# Shaping a nanobody against phosphoglycerate mutase

The target is a phosphoglycerate mutase from Alphaproteobacteria: MAATIHLVRHGAHVEAGRVLTGRGSPLGLAPVGREQAAWAARRLTDVVRVETSPQRRTMETAAVIAEHFGLRQPFVADALDELDFGDWTGRAIADLADDPQWARWNEQRAVGQTPGGERMADAVARAVTHLEGLAQADWPGAIVCVSHADIIRGVVANYLGLSLDRVLAFDVDPGSITSLVVGDWGGHLLALNVHAG

The starting binder is a nanobody: QVQLVESGGGLVQAGDSLRLSCAASGRTFYLFSMGWFRQAPGKERERVASISTITGETDYADSVKGRFTISRDNAKRTLYLQMNTLKPEDTAVYYCAALKEYGWDYWGQGTQVTVSS

Backbone model:
């Protein structure tokens, strides 16, 4: 069996660009982020299930999409959660720019360590395993999974055989749609980073 | 890609004002923040001011608070730095920069500001 899966990055939130929010922010979407979610909902077709990371920003994005398709509340999936950044969580991006460990992390994500958090490879493994589990069922339409940029980048890298050191070589913008077909044989990238422009 | 081009630098006297501009082109819609940095000869580059493209919230280095104002004109895709009460210590090459996600990845070529005493 195979499933069509649309990975949606949550819309922009109020702390975007100021702090590394990770799993540490209770804040939801900024007004522009809600517009991004609405655009994604209108762009998607044939959606029969919406899943979301447990973060408020992803749950709010997922709710906009689920409402658009007349679906029940989105299913919360911990496997789609943001990377645990450990001790970097909540730090100002400006301060992290001076941290050599942060620089090495962004250059060498295949083996890099977050301070007390997840390795990127482990976060990708949990997301991929979840998507492959969804592909075991026969869905009458597409599944939307609302998640985070690094999770989506890692999933794409997994199915394309790209090193995790290279996940910042392509964009995954707020509210964007990245589409896959996932089956017993692996996965196939249909589209990457589709957004309003 | 995002391209940033600074203008408005020059030679001025202490106490004068100067306004820098930064024209942004390309895919600017997804930038989270923009800012001004400066680098004096023999010194490390430092952040002078930044503004969130999401909320409009601004932040300033202590050395320029109350004298410099960052602003943005979304329609013109232009970032400004109004520099009042200039001091010789403000002499530097000023760079416009943009933050997409995890760091300041886009930089202009810089514009020289020289403040004579």
């Amino acid at each position: 069996m195979a499933a069509t899966i649309h990975l949606v990055r949550h819309g922009a939130h109020v702390e975007a660009g100021r702090v590394l929010t990770g799993r540490g922010s209770p804040l939801g979407l900024a007004p522009v982020g809600r517009e991004q979610a609405a655009w994604a909902a209108r762009r998607l077709t044939d959606v029969v299930r919406v899943e979301t990371s447990p973060q408020r920003r992803t749950m709010e994005t997922a709710a906009v999409i689920a409402e658009h398709f007349g679906l029940r509340q989105p299913f919360v999936a911990d496997a789609l959660d943001e990377l645990d950044f450990g001790d970097w969580t909540g730090r100002a991006i400006a301060d992290l720019a001076d941290d050599p460990q942060w620089a090495r992390w962004n250059e060498q994500r295949a083996v890099g360590q977050t301070p007390g958090g997840e390795r990127m490879a482990d976060a990708v493994a949990r997301a991929v395993t979840h998507l492959e589990g969804l592909a075991q069922a026969d869905w009458p339409g597409a599944i939307v999974c609302v998640s985070h940029a690094d999770i989506i980048r890692g999933v794409v890298a997994n199915y394309l055989g790209l090193s995790l050191d290279r996940v910042l070589a392509f964009d995954v913008d707020p509210g964007s749609i990245t589409s896959l077909v996932v089956g017993d044989w692996g996965g196939h990238l249909l589209a990457l980073n589709v957004h309003a422009g | 890609q995002v391209q940033l081009v600074e203008s408005g630098g020059g030679l001025v006297q202490a106490g004068d004002s100067l306004r820098l501009s930064c024209a942004a082109s390309g895919r600017t819609f997804y930038l989270f923040s923009m800012g001004w940095f400066r680098q004096a000869p023999g010194k490390e580059r430092e952040r002078v001011a930044s503004i969130s493209t999401i909320t409009g919230e601004t932040d300033y280095a202590d050395s320029v608070k109350g004298r410099f104002t960052i602003s943005r004109d979304n329609a013109k895709r232009t970032l400004y730095l109004q520099m009042n009460t200039l001091k010789p210590e403000d002499t530097a090459v000023y760079y416009c920069a943009a933050l997409k996600e995890y760091g300041w990845d886009y930089w202009g070529q810089g514009t020289q500001v020289t403040v004579s005493s």

Residues are numbered sequentially along each chain, without an antibody numbering scheme. All structures and binding outcomes here come from computation, and none has been measured.

In the starting design, CDR1 rests Y30 against the target's D173 and P174, and F32 against its A16, G17 and P174. In CDR2, I54 meets target V32 and T55 meets target V14. In CDR3, L99 touches target G17, while K100 forms a salt bridge with target D171, and E101 with target R9 and R153. Binder Y102 lies against the target's W102, D150 and L168, hydrogen-bonding to D150.

## 1. F32I

After F32I, the predicted affinity is lower. The model cannot place this binder reliably. The flat ring that covers target A16, G17 and P174 probably fits those small residues better than a branched isoleucine does.

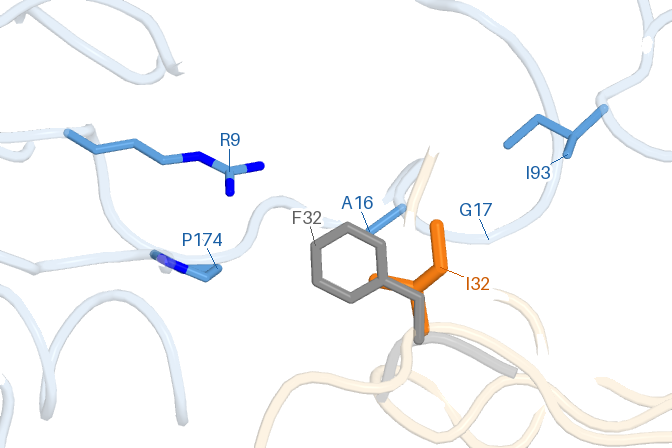
F32I near target A16, G17 and P174, with the old side chain gray, the new one orange and target residues blue. Here and below, any dashes link polar atoms that lie close in one sampled model; the text follows the consensus of the predictions, so the two can differ.

## 2. F29Y and K100E

The predicted outcome for F29Y with K100E is a loss against the running best, with no dependable pose. Binder F29 has no stable contact to lose, whereas K100 pairs with target D171. Reversing that charge is a plausible cause, though it is not tested alone.

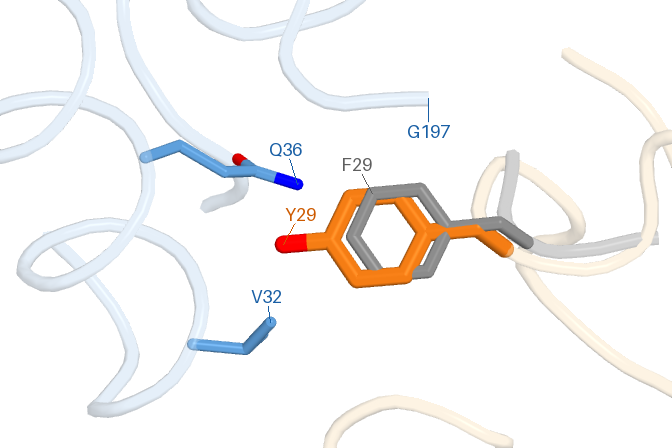
F29Y near target V32, Q36 and G197.

## 3. R27N, I54V and E101Y

Computed affinity following R27N, I54V and E101Y turns out lower, and the binder's placement becomes uncertain. Binder R27 has no lasting contact here, but valine shortens the side chain facing target V32, and tyrosine removes the charge paired with target R9 and R153. Either could matter.

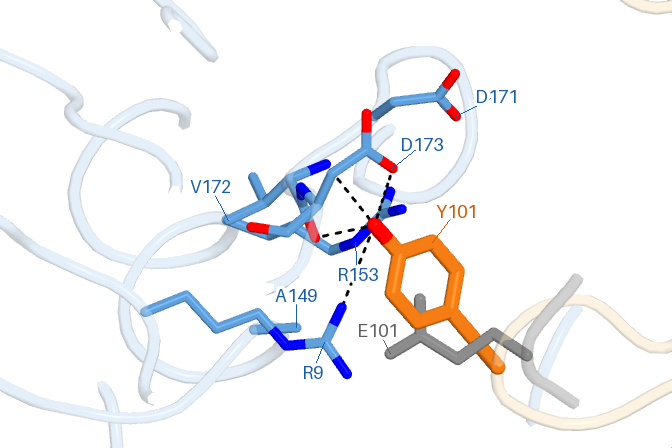
E101Y near target R9, R153 and D171.

## 4. F32I and E57M

If F32I and E57M are applied, binding is expected to go down. Again no clear pose emerges. Binder E57 only grazes target R18, and methionine in its place fails to make up for the loss already seen with F32I.

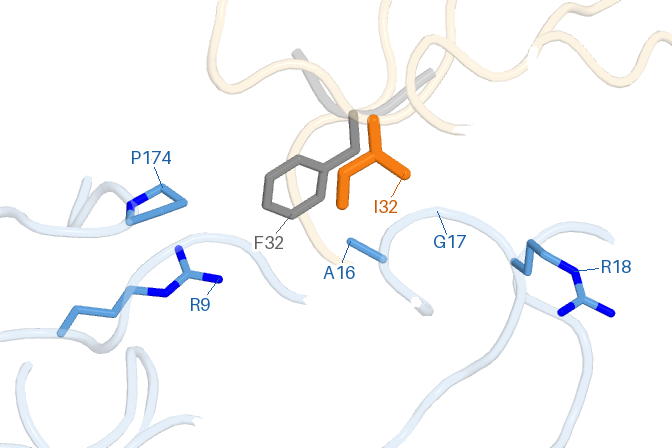
F32I near target A16, G17, R18 and P174.

## 5. F29V

Variant F29V shows a predicted affinity similar to the running best and is not kept. Valine brushes target G197, where phenylalanine has no regular partner, so the ring seems dispensable at this stage.

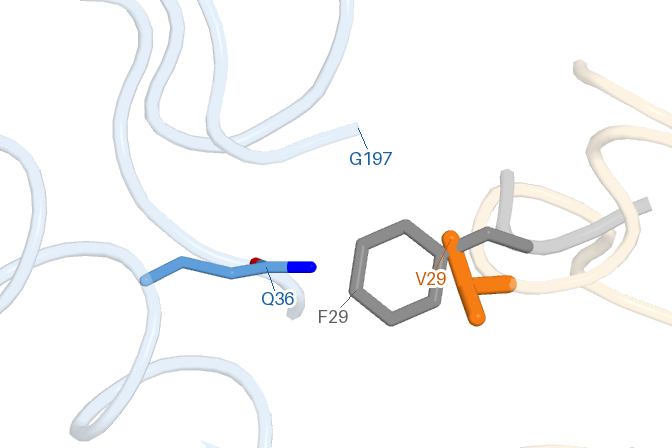
F29V near target Q36 and G197.

## 6. S52T

Carrying S52T, the binder is predicted to bind worse than the running best, and its position is poorly defined. Serine makes no persistent target contact, so the contacts do not explain the cost of an added methyl group.

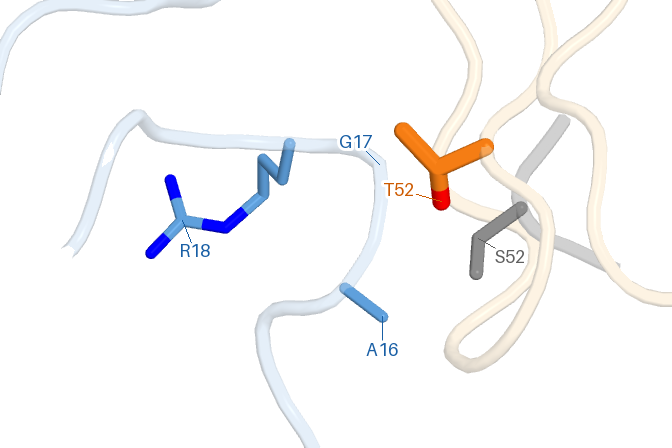
S52T near target A16, G17 and R18.

## 7. Y30G, F32M and E101T

After Y30G, F32M and E101T, the modelled affinity is lower, without a trustworthy pose. The edits remove the rings that meet target P174 and the acid that pairs with target R9 and R153. Their effects cannot be separated.

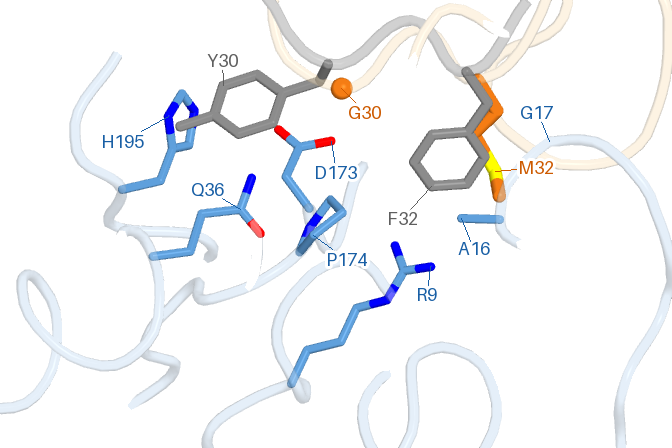
F32M and Y30G near target A16, G17, D173 and P174.

## 8. L99V

The predicted outcome for L99V is a gain, and this variant becomes the running best. Valine keeps leucine's contact with target G17, while binder F29 now rests against target G197. The shorter side chain may let the loops settle more closely.

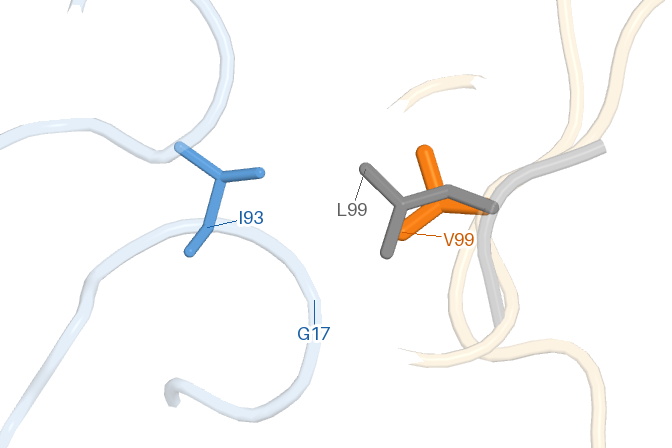
L99V near target G17 and I93.

## 9. Y30H, I54G and Y102R

Computed affinity following Y30H, I54G and Y102R turns out much lower, and no reliable pose remains. In the running best, Y30 meets target D173 and H195, and I54 meets target V32. Binder Y102 nestles among target L20, W102 and L168 and hydrogen-bonds to D150. Any of these contacts may be missed.

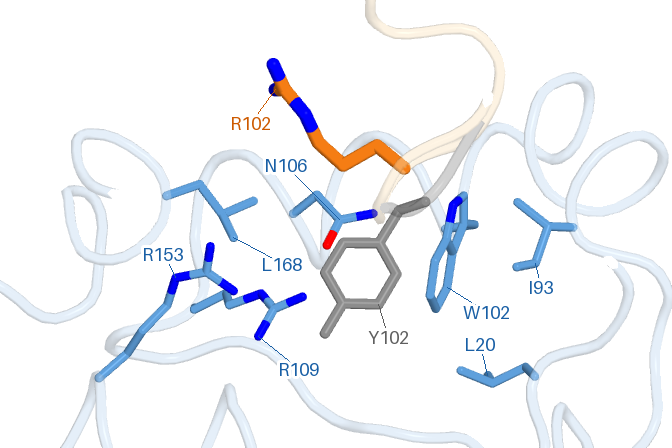
Y102R near target L20, W102, R109 and L168.

## 10. R27V

If R27V is applied, binding is expected to stay about flat, and the edit is dropped. In the running best, R27 forms salt bridges with target D171 and D173 and a hydrogen bond to H195. Valine loses these, while binder F29 leaves target G197 and binder Y30 leaves target D173. The contacts do not explain so little change, though exposed polar pairs often add little because water competes for them.

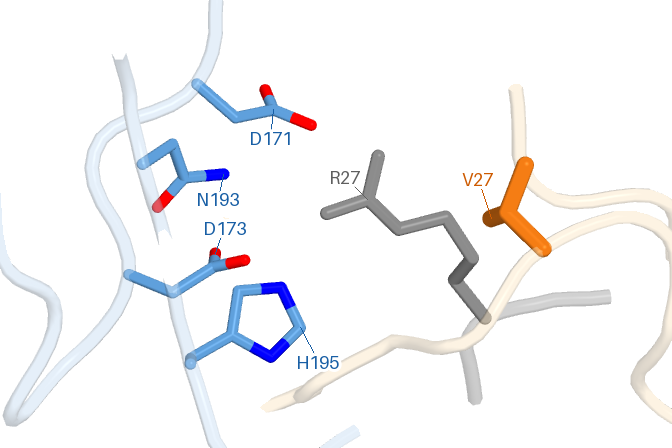
R27V near target D171, D173 and H195.

## 11. F32V and G103D

Variant F32V with G103D has a far lower predicted affinity and cannot be positioned with confidence. Valine removes the ring over target A16, G17 and P174, while aspartate adds a charge where glycine skims the target's nonpolar I93. Both may contribute.

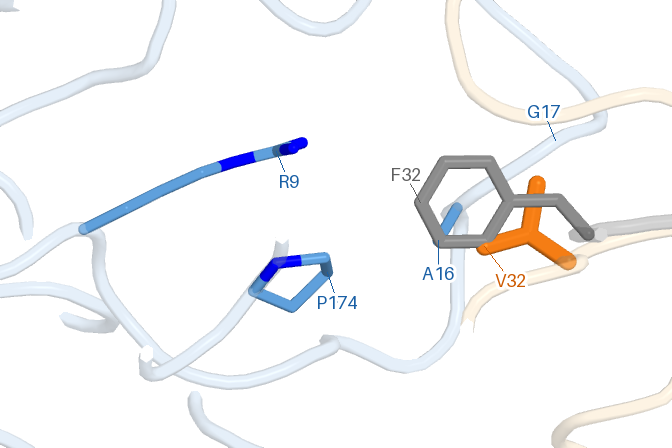
F32V near target A16, G17 and P174.

## 12. Y30H, F32W and Y102L

Carrying Y30H, F32W and Y102L, the binder is predicted to bind far worse, with its pose unresolved. Leucine cannot reproduce tyrosine's hydrogen bond to target D150. Histidine and tryptophan remain aromatic but alter the shapes facing target H195 and P174. No single edit can be blamed.

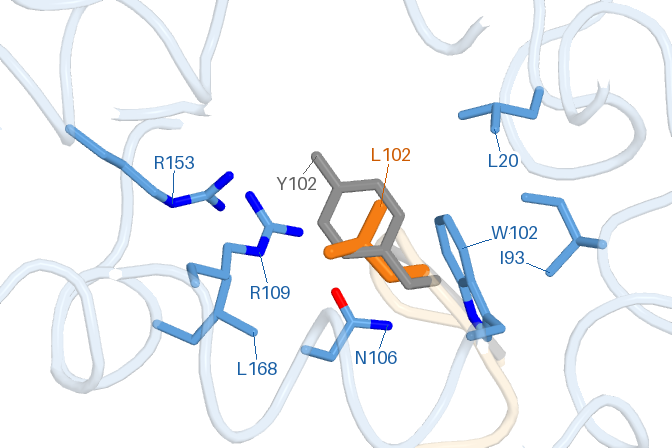
Y102L near target L20, W102 and L168.

## 13. Y30N, F32I and Y102R

After Y30N, F32I and Y102R, the predicted affinity is much lower, and the model finds no convincing placement. The rings facing target H195, P174 and W102 all disappear. The drop exceeds that of F32I alone, hinting at an added cost from the tyrosine edits, although the running best has since changed.

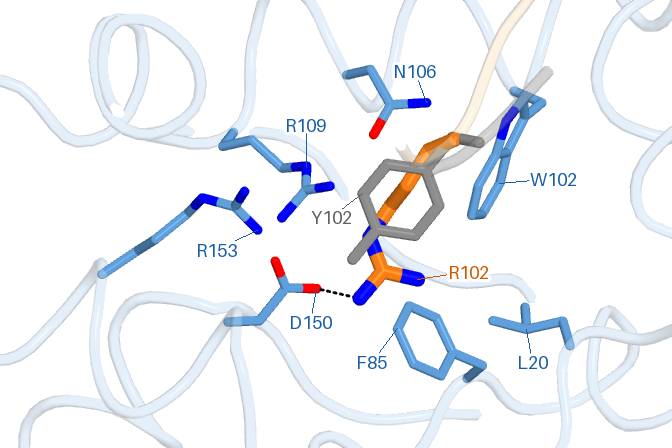
Y102R near target L20, W102, R109 and D150.

## 14. F29R and D105K

The predicted outcome for F29R with D105K is a gain, and both edits enter the running best. Arginine keeps the contact with target G197 and adds a hydrogen bond to its backbone, although binder Y102 loses touch with target L168. Neither aspartate nor lysine at binder position 105 holds a steady contact. The hydrogen bond may help, as may added positive charge near an acidic surface.

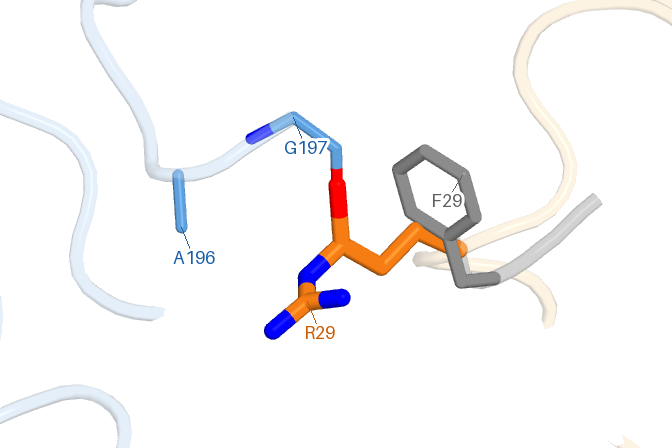
F29R near target A196 and G197.

## 15. R29L, I54V and Y102R

Computed affinity following R29L, I54V and Y102R turns out much lower. Leucine still touches target G197 but cannot hydrogen-bond to it, and valine only brushes target V32 and nearby residues. Binder R102 lies against target I93 and W102, giving up the L20 contact and the D150 hydrogen bond. It also approaches target R109, where repulsion is likely. Binder Y30 gains target Q36, and binder V99 leaves target G17. The blame may be shared.

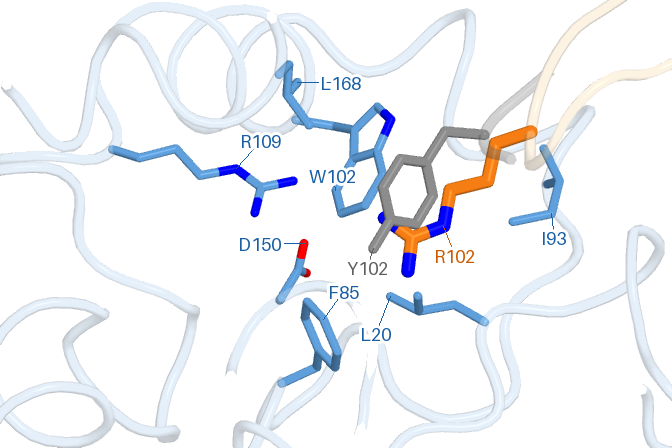
Y102R near target I93, W102, R109 and D150.

## 16. Y30W

If Y30W is applied, binding is expected to go down. Tryptophan keeps tyrosine's contacts with target D173, P174 and H195 and adds Q36, while binder Y102 regains target L168. However, the hydrogen bond moves from target H195 to D173. Tyrosine's size and hydroxyl may suit this spot better, since the wider contact brings no predicted benefit.

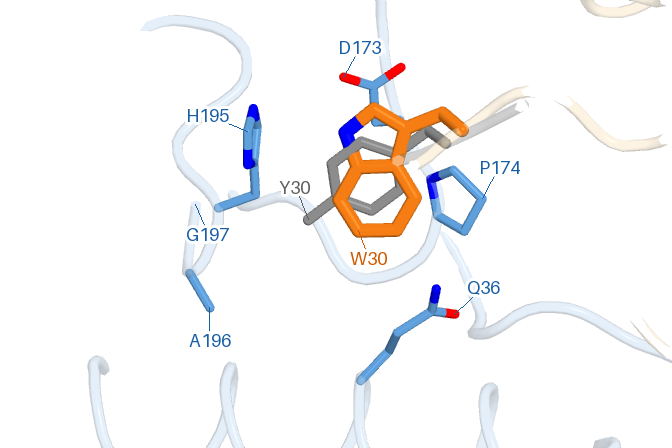
Y30W near target Q36, D173, P174 and H195.

## 17. E57I, E101D and G103L

Variant E57I with E101D and G103L has a higher predicted affinity, and all three edits are kept. Isoleucine rests against target R18, where glutamate has no firm contact. The shorter aspartate retains the salt bridges to target R9 and R153. Leucine reaches target W102 and N106, whereas glycine only skims I93. Binder S33 now touches target G17 and hydrogen-bonds to its backbone as V99 lets go, and framework R47 meets target A94. Added nonpolar packing plausibly helps, but no edit is isolated.

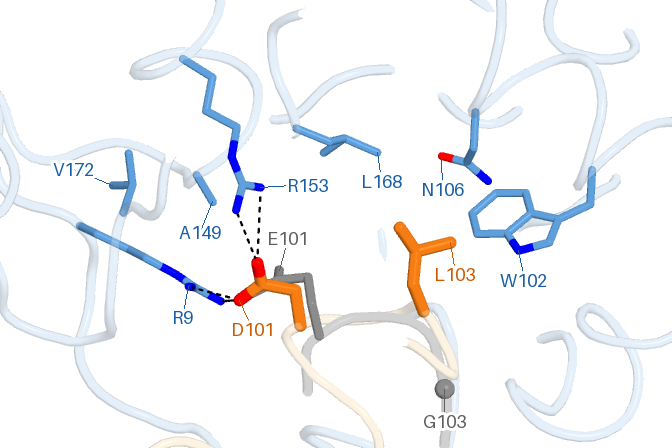
E101D and G103L near target R9, W102, N106 and R153.

## The final design

The best design overall carries F29R, E57I, L99V, E101D, G103L and D105K: QVQLVESGGGLVQAGDSLRLSCAASGRTRYLFSMGWFRQAPGKERERVASISTITGITDYADSVKGRFTISRDNAKRTLYLQMNTLKPEDTAVYYCAAVKDYLWKYWGQGTQVTVSS

It is predicted to bind far better than the start, with moderate confidence in the modelled interface.

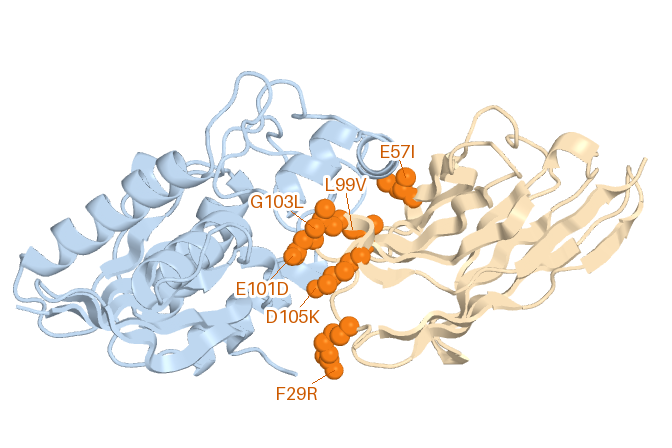
The final complex, with the target pale blue, the binder pale orange and side chains that differ from the start as orange spheres.

## What this target wants

The predictions favor an aromatic core: binder F32 over target A16, G17 and P174, binder Y30 against target H195, and binder Y102 beside target W102, hydrogen-bonding to D150 and R109. Single edits support the first two, while the case for Y102 rests on combined edits.

Around that core, the favored design has complementary charges. Binder D101 pairs with target R9 and R153, and binder D59 with target R18. Binder K100 and K105 end up paired with target D173 and D171, respectively. Binder R29 reaches the backbone of target G197, whereas R27 appears replaceable.

Nonpolar side chains complete the fit, with binder I54 at target V32, I57 at target R18, L103 at target W102, and W104 along target I93, A94 and A97. At binder position 99, valine is favored over leucine.

The predictions argue against isoleucine at binder position 32, tryptophan at 30 and threonine at 52. Less directly, they discourage arginine at 102, an acid at 100 or 103, and loss of the acid at 101.